User: The target is a peptidase from Alphaproteobacteria, possibly just one domain of it, and the binder is a nanobody.

Target sequence: MFRWLCPVVMLALAAPALADDDDHDRARAAVERGAILTLNRILEVAARDTPGRVIDVSLDEDDGRYVYEVEIIGRGGQIVEMKIDAASGRILEREIDD

Starting nanobody: EVQLVESGGGLVEAGGSLRLSCVASGLTVRGFDMAWFRQVPGQEREFVSHISGDGSSTYYADSVKGRFTISRDNAKNAMYLQMNELKPDDTAVYYCAALLRVRTGGRILYLPDFWGQGTQVTVSS

Predicted structure:
């Protein structure tokens, strides 16, 4: 509910968060065009694979391709790291980090 | 389910102070940069302050520098905004946000992707 596209216009956090307006605009535009799945959808995928608590999330872009990286502390205390294709929601890599 | 819940808003006279809190559930805030935004009806949400995941870096909008202090307590899964020397222009609904870290072109961007419901701050003259 609270992912307003208008609030994303708030911004490029110039310092210390160092945002490039062009890169920020490209990431936002990809979500708005439906070219990539929203974070909520990706967290649903991750939770179905590994029930637990999300402890880190990032979105990596390389050459126009987006991959979500999600880390979850599973119920047994293990850390599971997943790389999830942002366009399809397919889990590309899954590692248990000891 | 991820939830961010703000509290601490209210009515205060100009020159006064308030402390806002944001408590998260379904998400361990330690791994996220966090921010405060505010909104006056009919206007876009305005950036107020940003704090890094480990609390080592902070940033403030020019309009609040020196008056507001952002902090976090990762053990309590919480973030705070201490607001001092409040002015009528600070009247707004204040939102906490967890920021999605986006790595692109060798740079890091932060997109506010999780939001609280907001808490009203009203500063009377």
């Amino acid at each position: 509910m609270f992912r307003w596209l208008c609030p994303v216009v708030m911004l490029a956090l110039a310092a210390p968060a160092l945002a490039d307006d062009d890169d920020h605009d490209r990431a936002r535009a990809a979500v708005e065009r439906g070219a990539i799945l929203t974070l909520n959808r990706i967290l649903e995928v991750a939770a179905r694979d590994t029930p637990g608590r999300v402890i880190d999330v990032s979105l990596d872009e390389d050459d126009g391709r987006y991959v979500y990286e999600v880390e979850i502390i599973g119920r047994g205390g293990q850390i599971v790291e997943m790389k999830i294709d942002a366009a399809s929601g397919r889990i590309l890599e899954r590692e248990i980090d000891d | 389910e991820v939830q961010l819940v703000e509290s601490g808003g209210g009515l205060v006279e100009a020159g006064g102070s308030l402390r806002l809190s944001c408590v998260a559930s379904g998400l361990t805030v330690r791994g996220f940069d966090m921010a405060w935004f505010r909104q006056v009806p009919g206007q876009e949400r305005e950036f107020v302050s940003h704090i890094s995941g480990d609390g080592s870096s902070t940033y403030y909008a020019d309009s609040v520098k020196g008056r507001f202090t952002i902090s976090r307590d990762n053990a309590k899964n919480a973030m705070y905004l201490q607001m001092n020397e409040l002015k009528p222009d600070d009247t707004a609904v204040y939102y906490c946000a967890a920021l999605l870290r986006v790595r692109t072109g060798g740079r890091i961007l932060y997109l506010p992707d999780f939001w609280g419901q907001g808490t009203q701050v009203t500063v009377s003259s």

Where is the site?

Expert: It centres on a target strand from Arg53 to Glu61, where hydrophobic residues mingle with acidic ones, and takes in nearby helices. The nanobody approaches mainly with its CDR1 and CDR3 loops. Numbering is sequential along each chain, without any antibody scheme. All structures and binding outcomes here come from computation, not measurement.

User: What happens with the nanobody replacements Gly31→Glu and Pro112→Arg?

Expert: A large predicted loss, with no reliable pose. Gly31 in CDR1 grazes target Ile55 and Asp56, so glutamate might be repelled by that aspartate. Pro112 has no steady contact but may shape CDR3. Either change could be responsible.

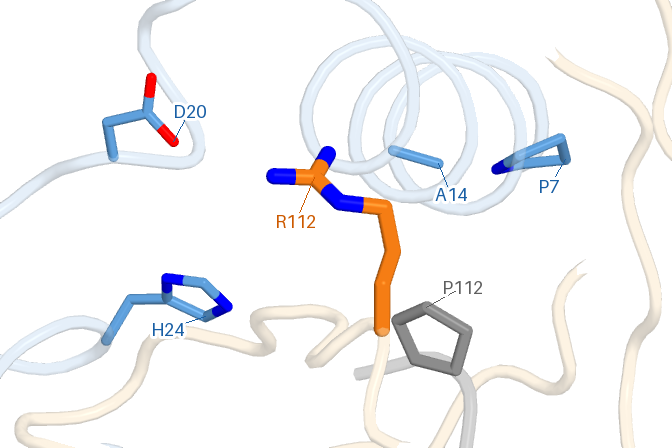
Pro112→Arg with target Asp20 and His24; in the close-ups, old side chains are gray, new ones orange and target residues blue. Dashes in these pictures mark polar contacts in a single prediction; only those that persist from model to model count as bonds in the text.

User: And Tyr59→Arg, Leu100→Lys, Arg101→Phe and Phe114→Met?

Expert: This mutant also takes a large predicted loss and cannot be placed confidently. In CDR3, Leu100 lies against target Val57, Ser58 and Leu59, while Arg101 forms a salt bridge with target Asp56. The replacements put charge in a greasy spot and remove it from an ion pair. They also alter Tyr59's packing on target Ala15 and Pro16, and Phe114's on target Leu39.

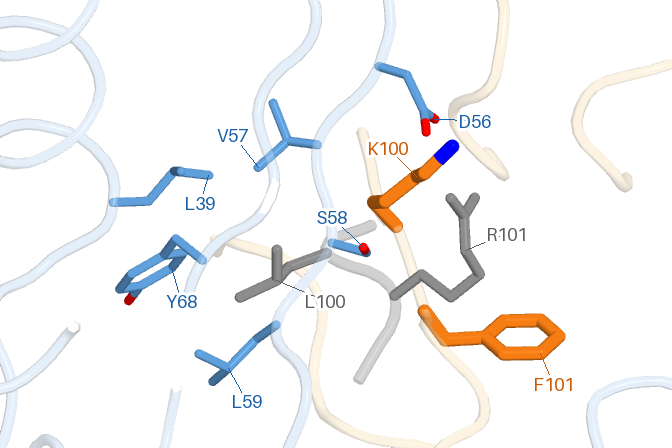
Arg101→Phe and Leu100→Lys, laid onto the earlier pose, with target Asp56, Val57 and Leu59.

User: What about Thr58→Phe with Arg103→Asn?

Expert: The prediction is a loss. Position 58 in CDR2 has no steady contact either way. Asn103 keeps the backbone hydrogen bonds to target Leu59 and Glu61, but trades arginine's salt bridge with Asp60 for a hydrogen bond and drops the bond to Ser58. Losing charge beside an acidic strand is a plausible cause.

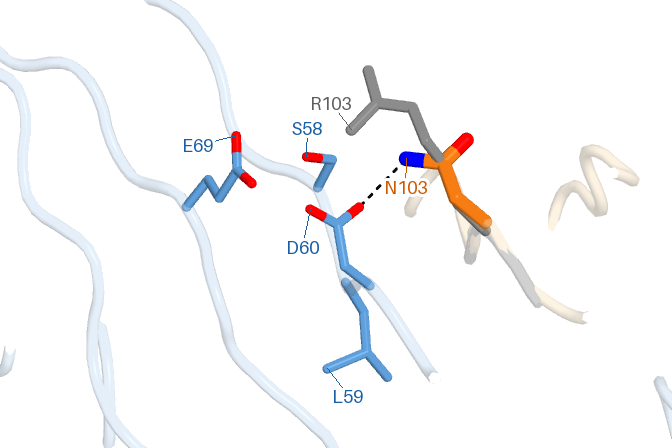
Arg103→Asn with target Ser58, Asp60 and Glu69.

User: How do Thr28→Trp, Arg101→Leu, Tyr110→Met and Phe114→Thr fare?

Expert: They bring a large predicted loss, leaving the pose uncertain. Leucine cannot replace Arg101's salt bridge, and tryptophan may crowd the spot where Thr28's backbone pairs with target Val54. The aromatic rings resting on target Ala17 and Leu39 go too, so blame cannot be assigned.

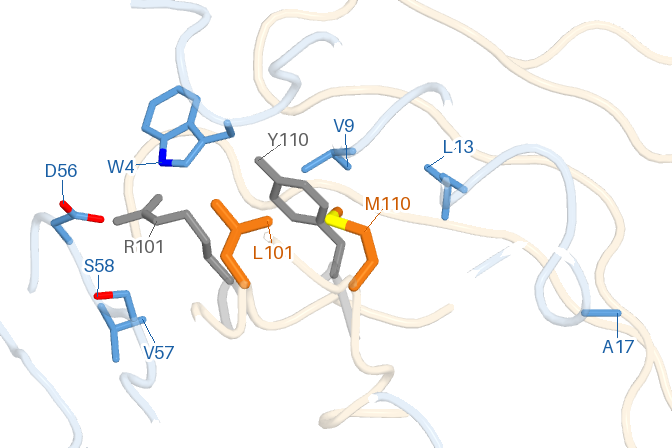
Arg101→Leu and Tyr110→Met with target Ala17 and Asp56.

User: Val102→Ile alone?

Expert: Predicted binding is essentially unchanged, and the starting nanobody remains the working design. Both branched hydrophobic side chains rest on target Leu59, and the extra carbon finds no new partner.

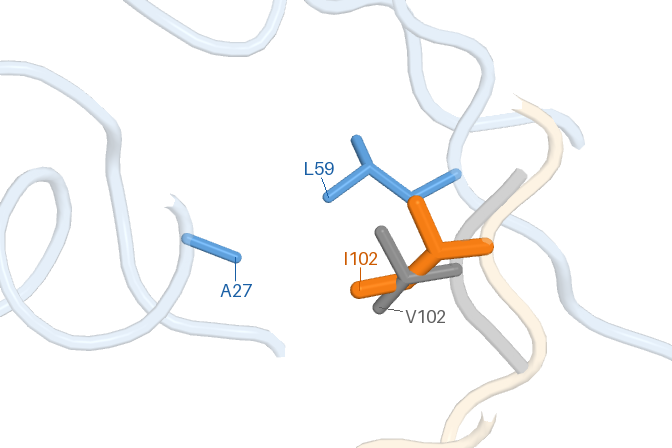
Val102→Ile with target Ala27 and Leu59.

User: And Val102→Arg?

Expert: That single replacement causes a large predicted loss. The snug contact with target Leu59 gives way to no dependable pose at all. Since valine and isoleucine both suit this spot, I infer that it favors a compact hydrophobic group over a long, charged one.

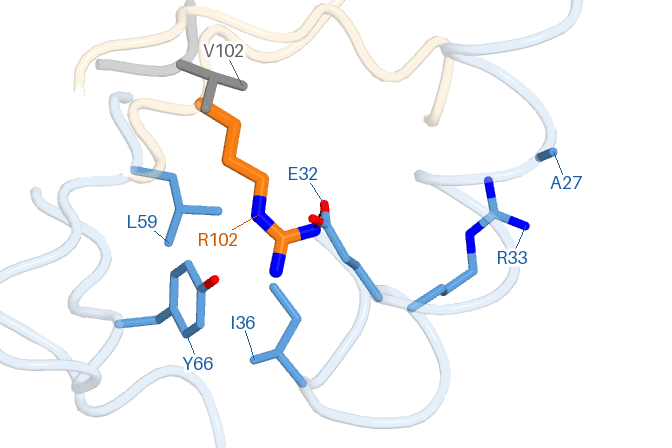
Val102→Arg with target Ala27, Arg33 and Leu59.

User: What of Phe32→Val, Leu100→Ile, Arg101→Thr and Pro112→Tyr?

Expert: The result is a large predicted loss, without a trustworthy pose. Phe32 and Leu100 both cover target Val57, and side chains that branch close to the backbone may not reach it as well. Threonine also removes the charge facing target Asp56, while tyrosine could loosen the loop at 112.

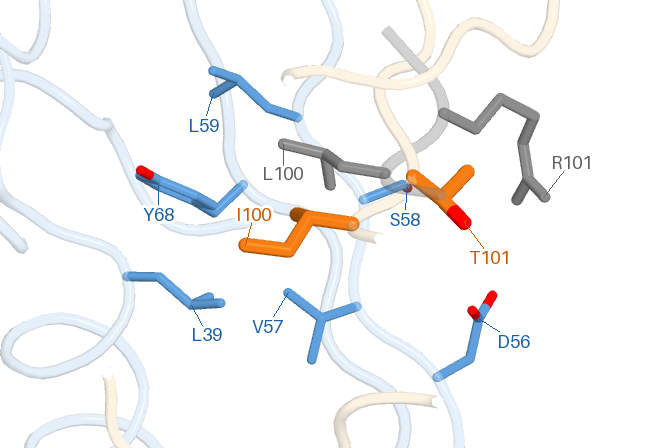
Leu100→Ile and Arg101→Thr with target Asp56, Val57 and Leu59.

User: What does Gly31→Ala do?

Expert: It gives a predicted gain and becomes the working design. Where glycine only skims the strand, alanine nestles against target Val54, Ile55 and Asp56. The pose shifts, and Leu100 now reaches target Leu39. The methyl group probably fills a small gap.

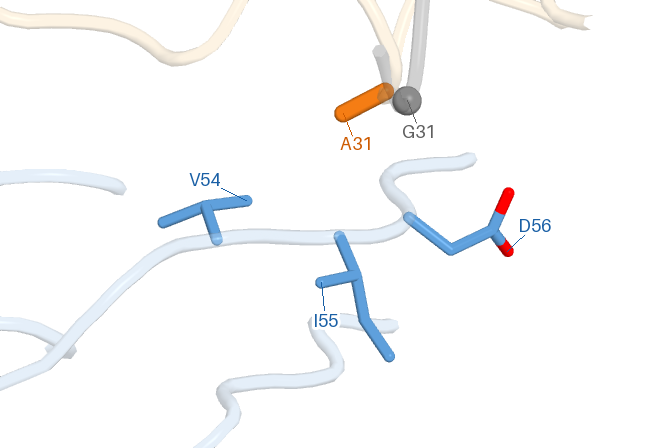
Gly31→Ala, with the old binder laid onto the new pose, beside target Val54, Ile55 and Asp56.

User: Then Ala31→His with Phe32→Ile?

Expert: A predicted loss. Both new residues touch only target Asp56, giving up alanine's hold on Val54 and Ile55 and phenylalanine's on Leu39 and Val57. In the shifted pose, binder Leu27 and Thr28 gain strand contacts, but Leu100 leaves target Leu39. A small residue followed by an aromatic one seems to fit better.

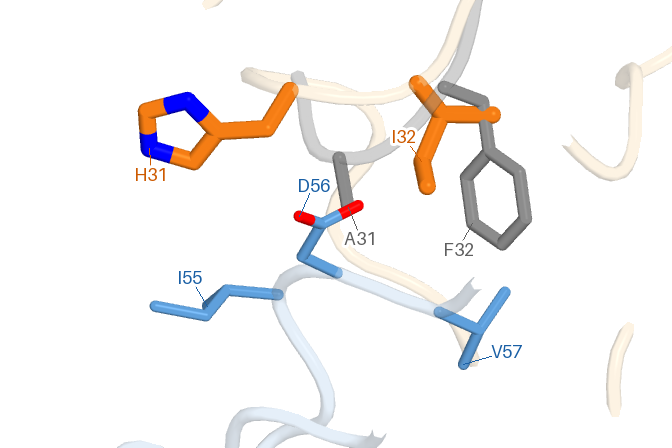
Ala31→His and Phe32→Ile, with the old binder laid onto the new pose, beside target Ile55, Asp56 and Val57.

User: How about Tyr59→Phe, Arg101→Lys, Leu109→Glu and Tyr110→Ile?

Expert: Together they produce a large predicted loss, and no clear pose emerges. Lysine keeps the charge at 101 but may miss arginine's geometry with target Asp56. Glutamate puts an acid where Leu109 meets target Asp20, Asp23 and His24, inviting repulsion. The two tyrosines, lying by target Leu13 and Ala12, change as well, which obscures the cause.

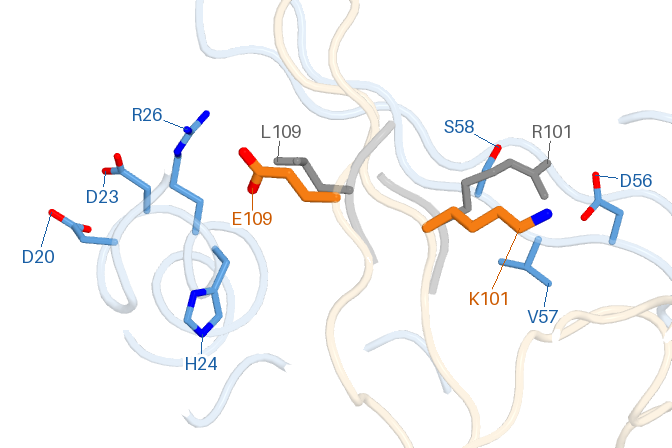
Arg101→Lys and Leu109→Glu with target Asp20, Asp23 and Asp56.

User: Val102→Thr and Arg107→Leu?

Expert: Here the predicted loss is large, with the binder's placement unresolved. Threonine matches valine's shape but brings a hydroxyl to target Leu59, and leucine abolishes Arg107's salt bridge with target Asp20. Both could cost something.

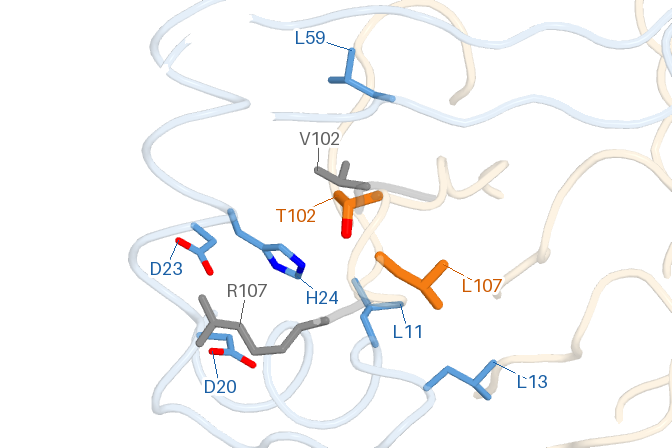
Arg107→Leu and Val102→Thr, laid onto the earlier pose, with target Asp20 and Leu59.

User: What follows from Thr28→Ser, Val102→Ile, Thr104→Arg and Asp113→Glu?

Expert: A predicted gain, so all four enter the working design. Arg104 turns threonine's hydrogen bond with target Glu61 into a salt bridge, despite sitting near the positive target Arg26. Ile102 and Glu113 keep their predecessors' contacts with target Leu59 and Leu39, while Ser28 loses a hydrogen bond to target Val54. As the pose moves, Leu100 trades target Leu39 for Val57. The new ion pair is an appealing explanation, but it is not isolated.

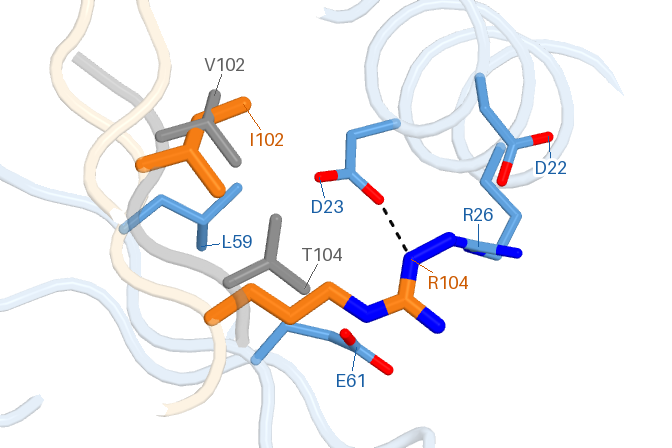
Thr104→Arg and Val102→Ile with target Arg26, Leu59 and Glu61.

User: And Tyr110→Met with Leu111→Gly?

Expert: This pair comes out as a predicted loss. Neither old side chain has much contact in this pose. Met110 finds target Cys6 and Gly111 brushes target His24, but the binder shifts and Ile102 leaves target Leu59 for His24. That departure may outweigh a new salt bridge from Arg107 to target Asp23.

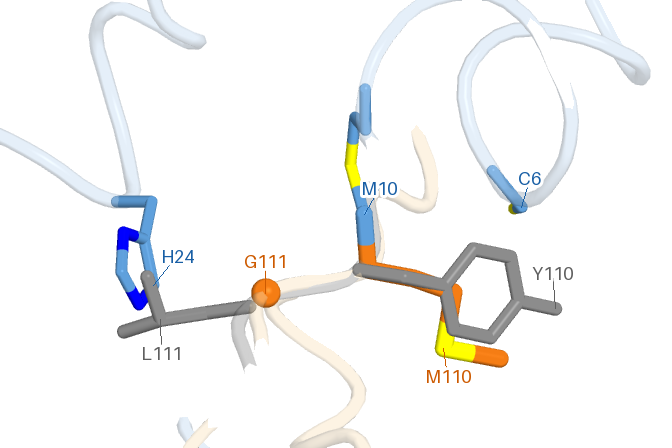
Tyr110→Met and Leu111→Gly, with the old binder laid onto the new pose, beside target Cys6 and His24.

User: What about Arg103→Lys and Leu109→Thr?

Expert: They yield a predicted gain, and both are carried forward. Lys103 retains the backbone bonds to target Leu59 and Glu61 and the salt bridge that Arg103 makes with Glu69 in the preceding pose, but gives up Ser58 and Asp60. Thr109 just brushes target Ala17, where leucine has no stable partner. The pose shifts, and the contacts do not explain the improvement.

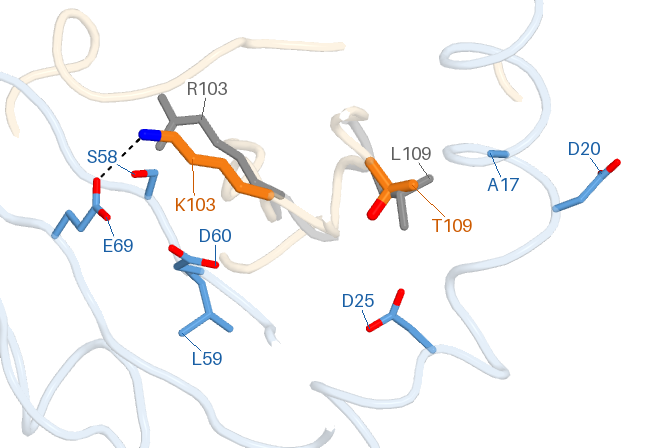
Arg103→Lys and Leu109→Thr with target Ala17, Asp60 and Glu69.

User: Arg104→Asn with Thr109→Trp?

Expert: Predicted binding suffers a loss. Arg104 bridges target Asp25 and Glu61, whereas asparagine offers only a hydrogen bond to Glu61. Tryptophan hardly meets target Asp23 despite its bulk. In the altered pose, Leu111 and Phe114 also come off target Arg28 and Asn40. The missing charge may matter, though both replacements could contribute.

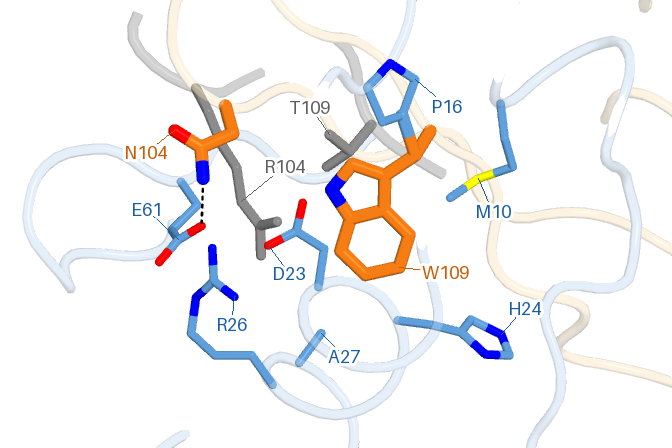
Arg104→Asn and Thr109→Trp with target Asp23, Arg26 and Glu61.

User: How does Leu111→Phe do by itself?

Expert: It registers a predicted loss. Leucine fits against target Asp25 and Arg28, while phenylalanine keeps only Arg28. The pose adjusts, Arg104 swaps target Asp25 for Asp23, and Arg107 pairs with target Asp21. The larger ring may unsettle the loop, and the new salt bridges do not appear to compensate.

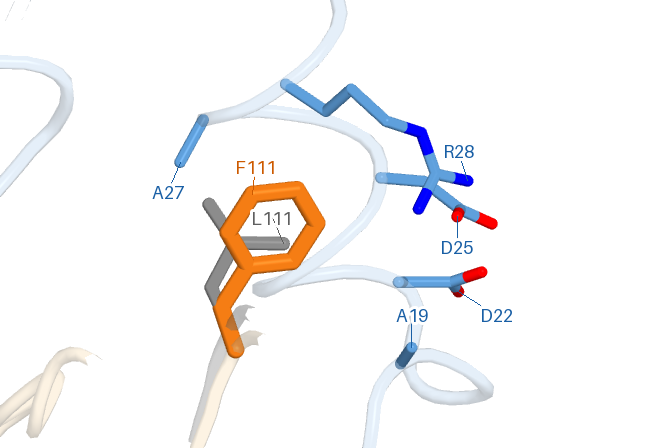
Leu111→Phe with target Asp25 and Arg28.

User: And Phe32→Gly with Leu99→Phe?

Expert: A large loss is predicted, with no convincing pose. Glycine removes the ring spanning target Leu39 and Val57, probably leaving a hollow. Leu99 only grazes target Leu18, so a bulkier residue there might instead disturb the base of CDR3.

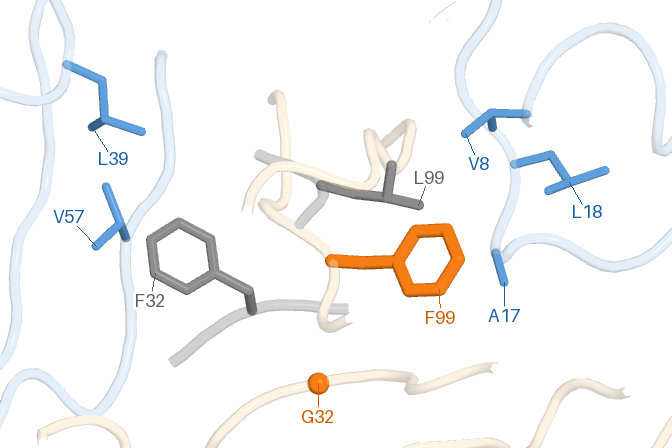
Leu99→Phe and Phe32→Gly with target Leu18, Leu39 and Val57.

User: What do Ala31→Asn, Tyr59→Arg, Ile102→Val and Arg104→Ser give?

Expert: They add up to a predicted loss. Asn31 exchanges alanine's packing for a hydrogen bond to the backbone of target Ile55, and Ser104 replaces salt bridges with hydrogen bonds to target Arg26 and Glu61. Arg59 leaves target Ala15, while Val102 still meets target Leu59. CDR1 shifts, gaining backbone bonds to target Val54 but pulling Phe32 off target Leu39. The added hydrogen bonds seem a poor trade.

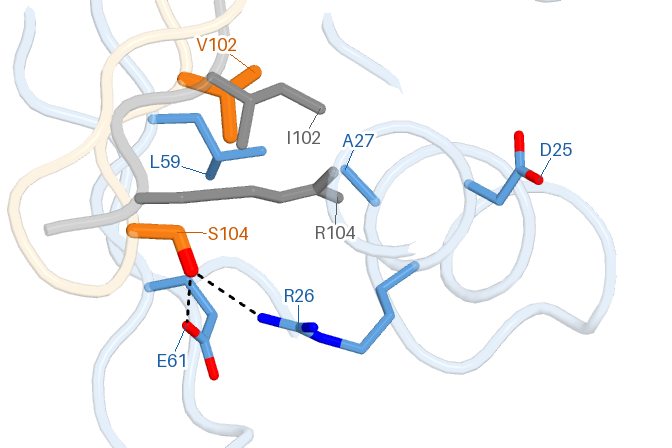
Arg104→Ser and Ile102→Val with target Asp25, Arg26, Leu59 and Glu61.

User: What about Ser28→Arg and Arg30→Phe?

Expert: The mutant shows a large predicted loss. Phe30 removes a positive charge near target Arg53, but Arg28 brings another up against it, and phenylalanine keeps little of Arg30's packing on target Ile55. As the pose shifts, Ala31 loses target Asp56 and framework Phe47 loses target Leu18. Repulsion and poorer packing may both play a part.

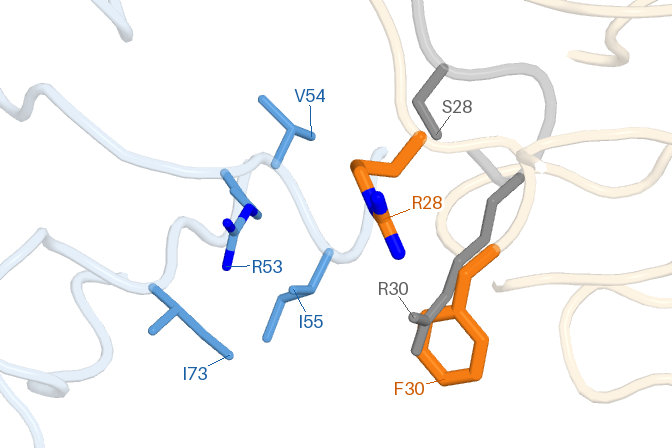
Arg30→Phe and Ser28→Arg with target Arg53, Val54 and Ile55.

User: Which design is best overall?

Expert: The working design carrying Thr28→Ser, Gly31→Ala, Val102→Ile, Arg103→Lys, Thr104→Arg, Leu109→Thr and Asp113→Glu. It shows a large predicted gain over the start, with a confidently modelled interface.

Its sequence: EVQLVESGGGLVEAGGSLRLSCVASGLSVRAFDMAWFRQVPGQEREFVSHISGDGSSTYYADSVKGRFTISRDNAKNAMYLQMNELKPDDTAVYYCAALLRIKRGGRITYLPEFWGQGTQVTVSS

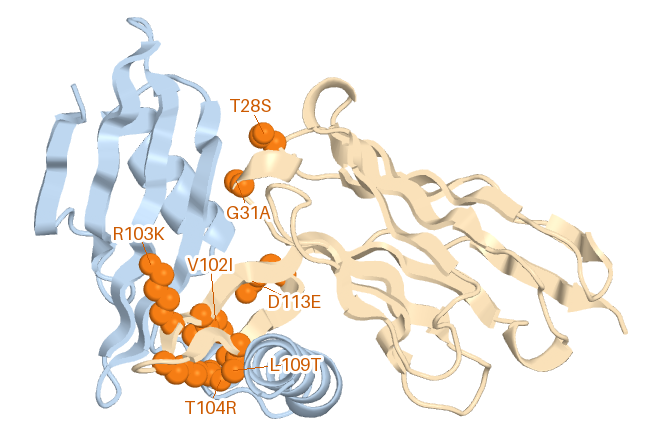
The whole final complex, target pale blue and binder pale orange, with side chains that differ from the start as orange spheres.

User: So what does this target want from a binder?

Expert: The predictions favor a CDR3 that runs along the target strand, with backbone bonds from binder positions 101 and 103 and side chains matched to what they face. Leu100 and valine or isoleucine at 102 cover the hydrophobic target residues Val57 and Leu59. Arg101, Lys103 and Arg104 pair with the target's acids: Asp56, Glu69, and Glu61 with Asp25, respectively. In CDR1, the predictions favor a small alanine at 31 beside Phe32, which shares target Leu39 with Phe114.

The clearest things to avoid are arginine at 102 and phenylalanine in place of Leu111, each a predicted loss on its own. Other warnings come from combined replacements and are less certain: changing Arg101, shrinking Phe32, putting larger polar residues at 31, removing the positive charge at 103 or 104, and pressing an arginine at 28 against target Arg53.